# Fitting a nanobody to the kinase BtrW

How can one binder satisfy a surface where greasy side chains, charged groups and exposed loop backbone lie side by side? This site on the Eggerthella serine/threonine-protein kinase BtrW poses that problem.

Target sequence: MQTCTMRIEAALGNEPAVQRFLTEALGTTECPPKARKELRLAVEELFVNVARYAYDPGSGDVEVSVSLASDGCGARVVLRDGGVPFDPFGHADPEAPRSVEETPIGGLGIMMVKRLMDAHSYRYVDGCNEVTIAKRW

Starting nanobody: QLQLVESGGGLVQAGGSLRLSCTASGSYNNMGWFRQGPGKEREFVAVILSIEGSKYYVDSVKGRFTISRDNAKNTLYLQMNSLKSEDTAVYYCAADARGGGRITIYWGKGTRVTVSS

Predicted complex (target, then binder):
Amino acid sequence: MQTCTMRIEAALGNEPAVQRFLTEALGTTECPPKARKELRLAVEELFVNVARYAYDPGSGDVEVSVSLASDGCGARVVLRDGGVPFDPFGHADPEAPRSVEETPIGGLGIMMVKRLMDAHSYRYVDGCNEVTIAKRW
Amino acid sequence: QLQLVESGGGLVQAGGSLRLSCTASGSYNNMGWFRQGPGKEREFVAVILSIEGSKYYVDSVKGRFTISRDNAKNTLYLQMNSLKSEDTAVYYCAADARGGGRITIYWGKGTRVTVSS
């Protein structure tokens, strides 16, 4: 298993650097173009979520780790921030049957993360939010 | 409070085209389209993300449907080409917006699309 890690300020202007980091880490594998695009979309949403909410007001870092499966057919991405505790996956799934006029709590971006990824989880550990996603191919 | 109004639904022959519109009455971040066919659960169709404008489509519509938005008009579009009977559904606009430190999804009432053979 190979793990690559970057630490960067959680600011919207740094999202391209995070995407380059992800692409380079996945570039050491045979990750299909579809899975790569889906991971990029998920990381975009999760990073933007940290940049907008984790340290508001204020600023702080996010640590992005990419772990490659030993069989070469998957990746796990962890975003870790020291901001306020917040579980992005704790909201209702907007795809669940319900009245069209009822407003669920949560976002379209997080709904996409849940749909595109094979696994997602959240924990608060050592004073940090840890958001994990995984995709297999 | 964000309100979403869909239009452009109707009856169309298989192989035809239709463009759906969704006008939002406020600020929004991500926007997308969902649909619910007869006897089926509501399913994702397409989304456009707010920061990079990244687009994603369910596989069954990729290459045939194009999502886009016009920020000046606060309007989301779905261009549907090469329509199939399987595309028959009520299409719902969805958008998320931040309020009070949380993100809330808002749904339109839907517009019916019927694709005939």
């Amino acid at each position: 298993m190979q793990t690559c890690t970057m630490r960067i300020e959680a600011a919207l202007g740094n999202e391209p650097a995070v995407q380059r980091f992800l692409t380079e880490a996945l570039g050491t594998t045979e990750c299909p173009p579809k899975a790569r695009k889906e991971l990029r979309l998920a990381v975009e949403e999760l990073f933007v979520n940290v940049a907008r909410y984790a340290y508001d007001p204020g600023s702080g870092d996010v640590e992005v780790s990419v772990s490659l499966a030993s069989d070469g057919c998957g990746a796990r991405v962890v975003l870790r921030d020291g901001g306020v505790p917040f579980d992005p996956f704790g909201h209702a799934d907007p795809e669940a049957p319900r009245s069209v006029e009822e407003t669920p709590i949560g976002g379209l971006g997080i709904m996409m993360v849940k749909r595109l990824m094979d696994a997602h989880s959240y924990r608060y550990v050592d004073g940090c939010n840890e958001v994990t996603i995984a995709k297999r191919w | 409070q964000l309100q979403l109004v869909e239009s452009g639904g109707g009856l169309v022959q298989a192989g035809g085209s239709l463009r759906l519109s969704c006008t939002a009455s406020g600020s929004y971040n991500n926007m997308g389209w969902f649909r619910q066919g007869p006897g089926k659960e509501r399913e994702f169709v397409a989304v456009i993300l707010s920061i990079e404008g990244s687009k994603y489509y369910v596989d069954s519509v990729k290459g045939r449907f194009t999502i886009s938005r016009d920020n000046a008009k606060n309007t989301l579009y779905l261009q549907m080409n090469s329509l199939k009977s399987e595309d028959t559904a009520v299409y719902y606009c969805a958008a998320d917006a931040r309020g009070g430190g949380r993100i809330t999804i808002y749904w339109g009432k839907g517009t019916r699309v019927t694709v005939s053979s």

All structures and outcomes here are computed predictions, not laboratory measurements. Numbering runs sequentially along each chain, without an antibody scheme. Residues belong to the binder unless marked as the target's, and CDR1 to CDR3 are its binding loops. Each variant is built from, and compared with, the best design so far.

## Aspartate 96 to asparagine, arginine 98 to tyrosine

Problem: What does removing two CDR3 charges do?

Solution: The variant comes out behind in the prediction. Asn96 keeps the hydrogen bond to target Leu108's backbone, but Tyr98 trades a salt bridge with target Asp56 for a hydrogen bond. Either mutation could be responsible.

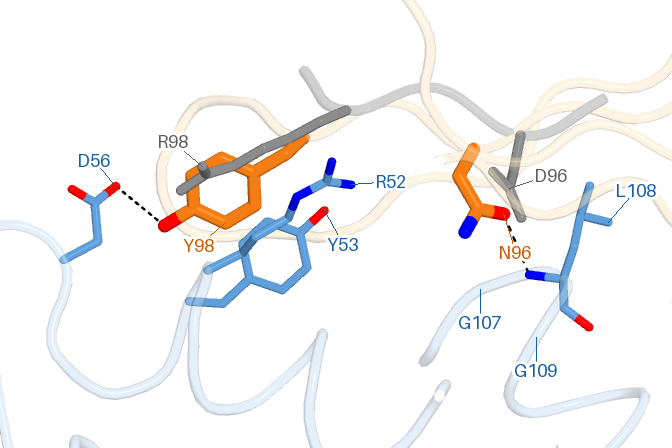
Aspartate 96 to asparagine and arginine 98 to tyrosine near target Asp56 and Leu108, with old side chains gray, new ones orange and target residues blue. Dashes in these pictures mark polar contacts in a single prediction; the text counts only contacts that most of the models share.

## Glutamate 52 to serine, arginine 98 to tyrosine

Problem: What if that tyrosine accompanies a smaller CDR2 residue?

Solution: This pair comes out ahead in the prediction and is kept. Glu52 sits near target Glu15 and Glu44, whereas neutral Ser52 adds a hydrogen bond to the latter. Relieving charge repulsion plausibly helps, though the serine is not tested alone.

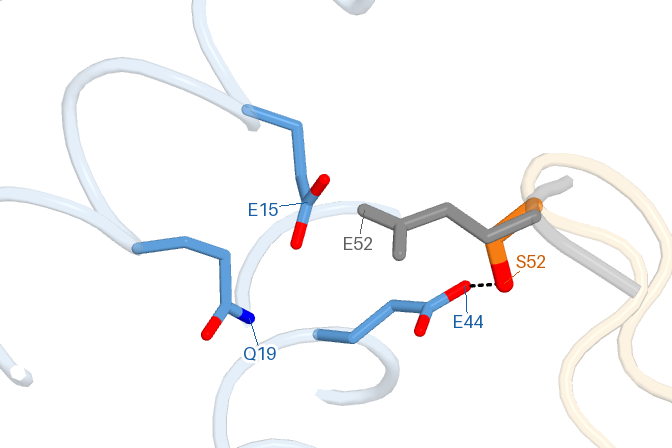
Glutamate 52 to serine near target Glu15 and Glu44.

## Leucine 49 to histidine, aspartate 96 to arginine, isoleucine 103 to serine

Problem: How do CDR2 and CDR3 take added polarity and a charge reversal?

Solution: The prediction puts them far behind, with no reliable placement of the binder. The original residues touch target Met112, Leu108 and Tyr53, respectively, so several supports may fail together.

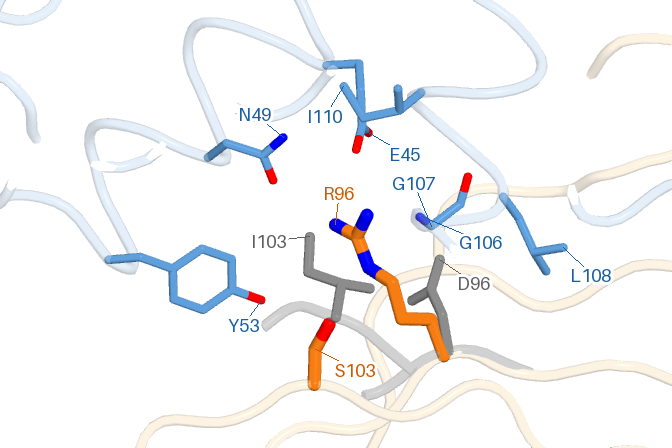
Aspartate 96 to arginine and isoleucine 103 to serine, overlaid on the earlier pose near target Tyr53 and Leu108.

## Glycine 32 to leucine, lysine 55 to threonine, tyrosine 56 to tryptophan

Problem: What follows from reshaping the framework and CDR2's end?

Solution: The variant comes out ahead in the prediction, and all three mutations carry forward. Leu32 rests against target Leu108, Thr55 makes a backbone hydrogen bond with target Lys37, and Trp56 adds target Leu41 to its Met112 and Leu116 contacts. Broader hydrophobic coverage may explain the gain.

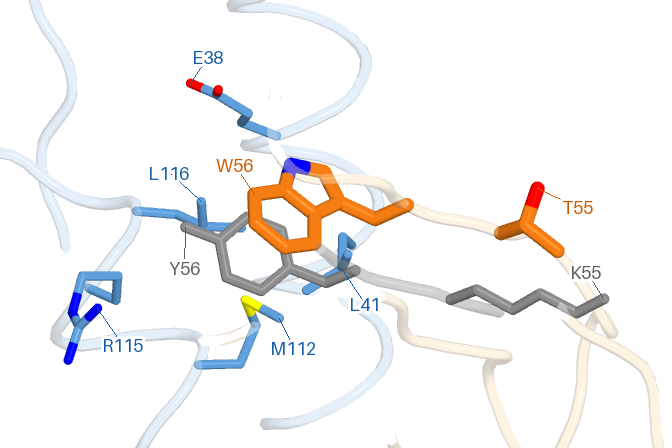
Tyrosine 56 to tryptophan and lysine 55 to threonine near target Leu41, Met112 and Leu116.

## Isoleucine 51 to leucine, tryptophan 56 to proline, isoleucine 103 to asparagine

Problem: How does replacing these hydrophobic CDR2 and CDR3 residues fare?

Solution: It lands far behind in the prediction, and the binder shifts. Leu51 loses target Leu12, Pro56 loses target Leu116, and Asn103 leaves target Tyr53 while gaining a hydrogen bond to loop backbone. Lost packing is a likely cost.

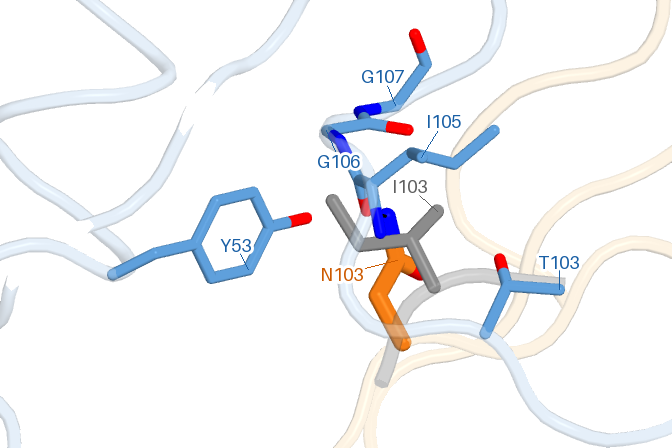
Isoleucine 103 to asparagine near target Tyr53 and Ile105.

## Isoleucine 51 to tyrosine, tryptophan 56 to tyrosine

Problem: What do two tyrosines do in CDR2?

Solution: They come out far behind in the prediction. Tyr51 gains a hydrogen bond to target Leu12's backbone. Tyr56 gains one to target Glu38 but leaves target Met112, suggesting that polar contacts may not repay lost hydrophobic cover.

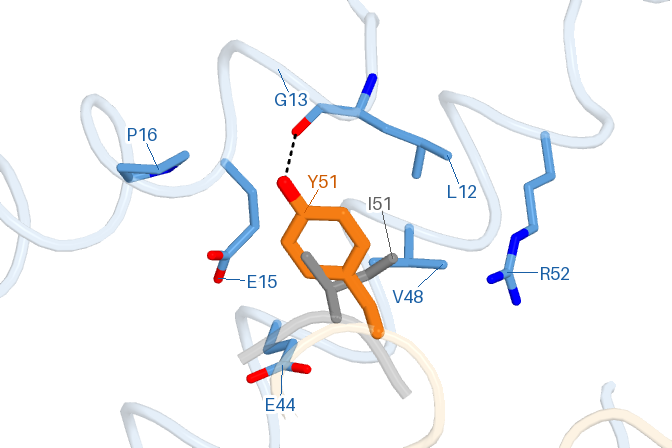
Isoleucine 51 to tyrosine near target Leu12 and Val48.

## Asparagine 29 to leucine, serine 52 to tyrosine, aspartate 96 to serine

Problem: What happens when a polar residue changes in each loop?

Solution: The variant falls far behind in the prediction. These positions give up hydrogen bonds to target Tyr53, Glu44 and the Leu108 backbone, respectively. Tyr52's new bond to target Leu12's backbone apparently cannot compensate.

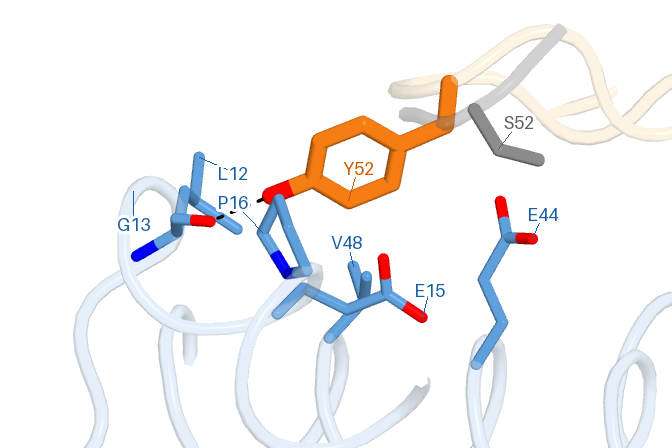
Serine 52 to tyrosine near target Leu12, Glu15 and Glu44.

## Asparagine 29 to glycine, tyrosine 98 to phenylalanine, isoleucine 103 to threonine

Problem: What does trimming CDR1 and CDR3 side chains do?

Solution: The design comes out far behind in the prediction, in a shifted pose. All three positions lose target Tyr53, which may matter more than Phe98's new contact with target Arg52.

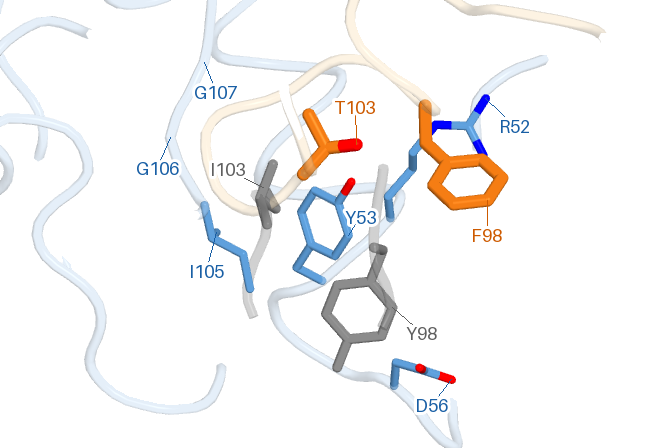
Isoleucine 103 to threonine and tyrosine 98 to phenylalanine near target Arg52, Tyr53 and Gly106.

## Tyrosine 28 to threonine, leucine 32 to glycine, isoleucine 51 to tyrosine

Problem: How does Tyr51 fare with smaller residues in and near CDR1?

Solution: This combination comes out ahead in the prediction and becomes the best design so far. Tyr51 retains isoleucine's packing partners and hydrogen-bonds to target Leu12's backbone. Position 28 has no lasting contact either way, and Gly32 only grazes target Leu108. The earlier setback with Tyr51 may therefore reflect losing Trp56 or retaining Leu32.

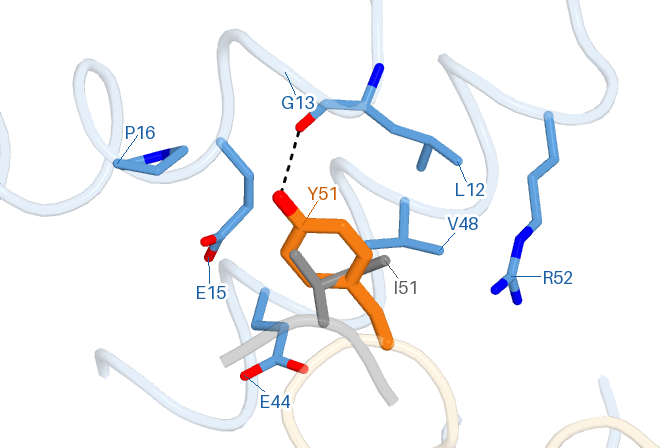
Isoleucine 51 to tyrosine near target Leu12, Glu15 and Val48.

## Asparagine 30 to histidine, leucine 49 to lysine

Problem: What do a CDR1 ring and a CDR2 positive charge bring?

Solution: In the prediction, they come out far behind. His30 keeps asparagine's contacts, while Lys49 adds salt bridges to target Glu44 and Glu45. These contacts do not explain the drop, though burying charge beside target Met112 could be costly.

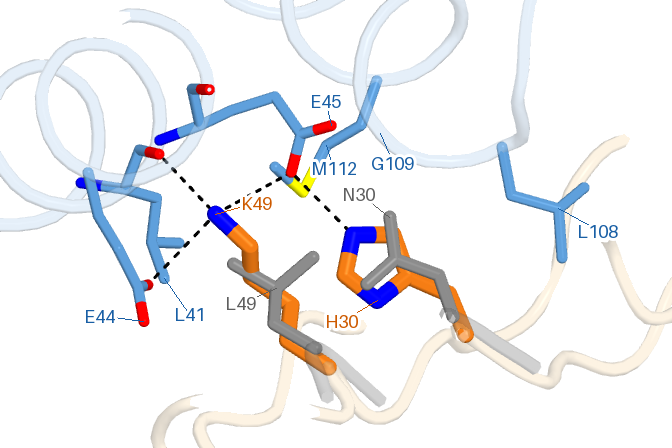
Leucine 49 to lysine and asparagine 30 to histidine near target Glu44, Glu45 and Met112.

## Asparagine 29 to glycine, leucine 49 to arginine, tryptophan 56 to tyrosine

Problem: How does arginine fare there, alongside two smaller residues?

Solution: The variant ends far behind in the prediction. Arg49 forms the same salt bridges, but Gly29 loses target Tyr53, and Tyr56 loses target Leu41 and Arg115. No single mutation can be blamed.

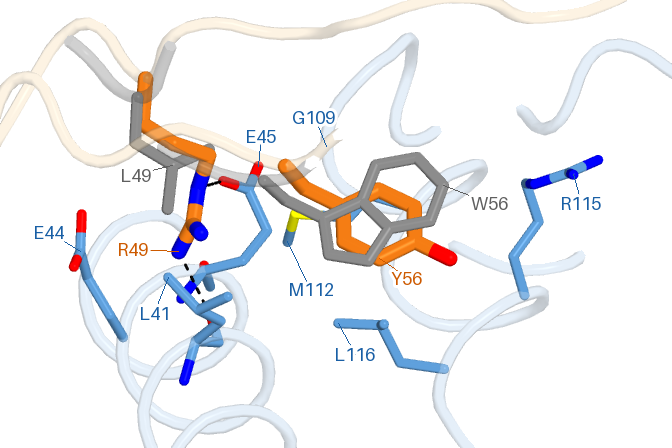
Leucine 49 to arginine and tryptophan 56 to tyrosine near target Leu41, Glu44 and Glu45.

## Asparagine 29 to serine, serine 50 to phenylalanine, tyrosine 51 to isoleucine

Problem: What if a CDR2 ring moves one position while a CDR1 residue shrinks?

Solution: The prediction places this behind. Phe50 swaps a hydrogen bond to target Arg52 for packing, and Ser29 switches from target Tyr53 to that arginine. Ile51 lacks the hydroxyl for bonding to target Leu12, which may contribute.

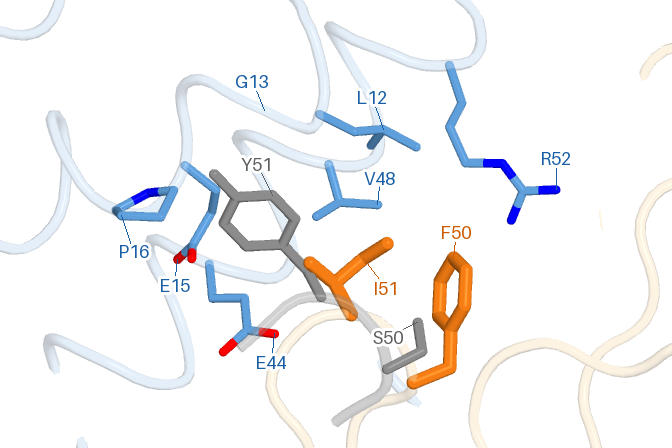
Tyrosine 51 to isoleucine and serine 50 to phenylalanine near target Leu12, Val48 and Arg52.

## Methionine 31 to valine, aspartate 96 to threonine, isoleucine 103 to leucine

Problem: How do branched replacements fare beside CDR1 and in CDR3?

Solution: They come out about level in the prediction and are not kept. Position 31 stays peripheral, Thr96 still bonds to target Leu108's backbone, and Leu103 still meets target Tyr53 and Gly106. Preserving those roles seems sufficient.

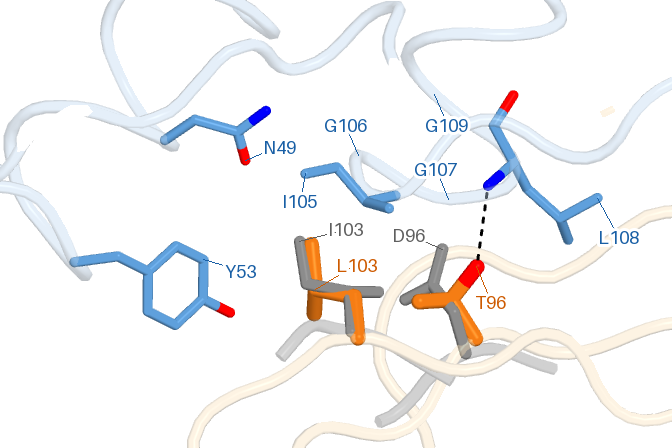
Isoleucine 103 to leucine and aspartate 96 to threonine near target Tyr53 and Leu108.

## Tyrosine 51 to leucine, serine 54 to threonine, aspartate 96 to asparagine

Problem: What happens when Asn96 accompanies two CDR2 mutations?

Solution: The variant comes out far behind in the prediction. Leu51 loses target Leu12 and Glu44, while Thr54 settles against target Leu41. Asn96 keeps its hydrogen bond, yet appears in a second trailing variant, so it may share the blame.

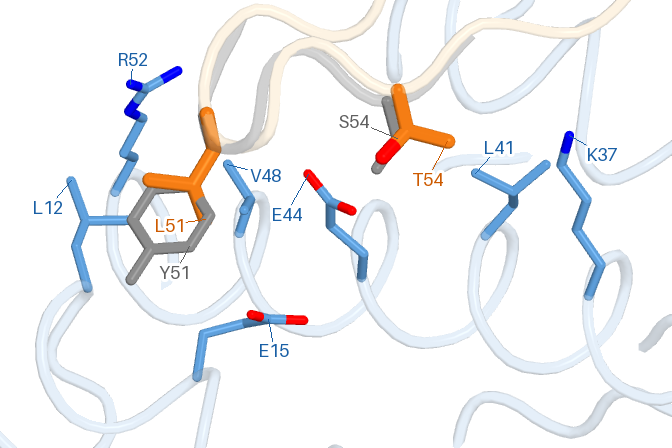
Tyrosine 51 to leucine and serine 54 to threonine near target Leu12, Leu41 and Glu44.

## Alanine 95 to serine, aspartate 96 to alanine, isoleucine 105 to leucine

Problem: What does altering both ends of CDR3 do?

Solution: It puts the design far behind in the prediction. Ser95 remains marginal, and Leu105 exchanges target Gly107 for target Thr103 and Met111. Alanine's methyl group at 96 cannot hydrogen-bond to target Leu108, a plausible cause.

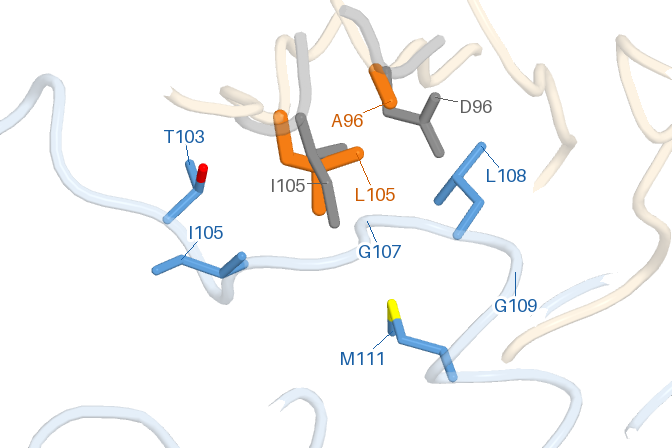
Isoleucine 105 to leucine and aspartate 96 to alanine near target Gly107 and Leu108.

## Tyrosine 51 to histidine, serine 54 to proline

Problem: How does CDR2 take a smaller aromatic ring and a stiffer backbone?

Solution: The pair comes out behind in the prediction. His51 keeps the bond to target Leu12 but loses target Glu44, and Pro54 contacts target Leu41 and Glu44. Trp56 leaves target Met112, perhaps because proline reshapes the loop.

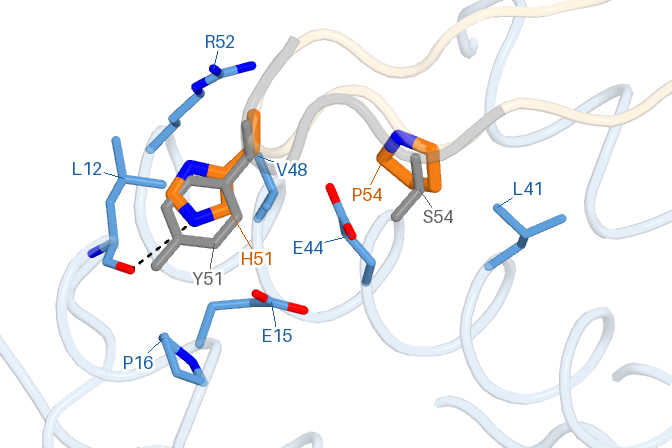
Tyrosine 51 to histidine and serine 54 to proline near target Leu12, Leu41 and Glu44.

## Asparagine 30 to glutamine, tryptophan 56 to tyrosine

Problem: What about a longer CDR1 amide with a smaller ring at 56?

Solution: This variant finishes behind in the prediction. Gln30 preserves contacts with target Glu45 and Leu108, whereas Tyr56 loses target Met112 and Arg115, making the ring the likelier cause.

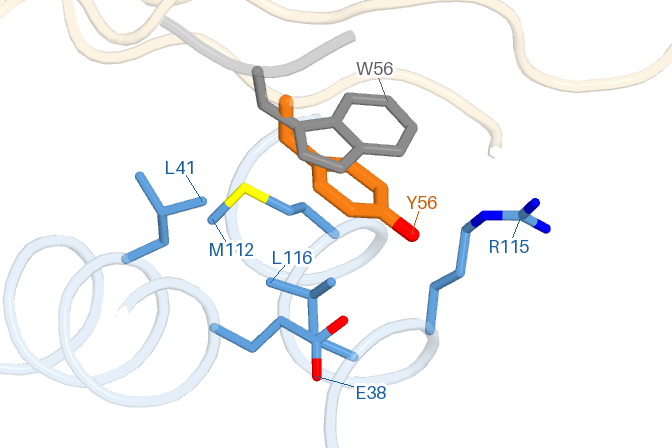
Tryptophan 56 to tyrosine near target Met112 and Arg115.

## What this target wants from a binder

The overall best is the variant combining tyrosine 28 to threonine, leucine 32 to glycine and isoleucine 51 to tyrosine with the inherited Ser52, Thr55, Trp56 and Tyr98. It comes out far ahead of the start in the prediction, with a confidently modelled interface.

Final sequence: QLQLVESGGGLVQAGGSLRLSCTASGSTNNMGWFRQGPGKEREFVAVILSYSGSTWYVDSVKGRFTISRDNAKNTLYLQMNSLKSEDTAVYYCAADAYGGGRITIYWGKGTRVTVSS

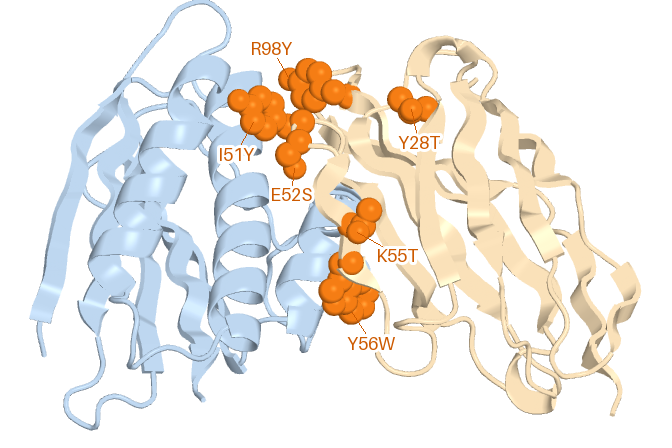
The final complex, with the target pale blue, the binder pale orange and side chains that differ from the start as orange spheres.

The predictions favor broad hydrophobic cover around target Met112, supplied by Trp56, Leu49, Phe44 and Val47, with Phe34 and Ile105 against target Leu108. Near target Glu15 and Glu44, they favor small, neutral Ser52 and, in this final setting, Tyr51, whose ring packs while its hydroxyl can reach backbone.

Position 96 does best with a short hydrogen-bonding side chain, aspartate or apparently threonine. Target Tyr53 is best served by Asn29, Tyr98 and an aliphatic residue at 103.

The predictions argue against an acid at 52, a positive charge at 49, a smaller residue at 56 and a polar one at 103. Because every variant combines mutations, these preferences remain inferences.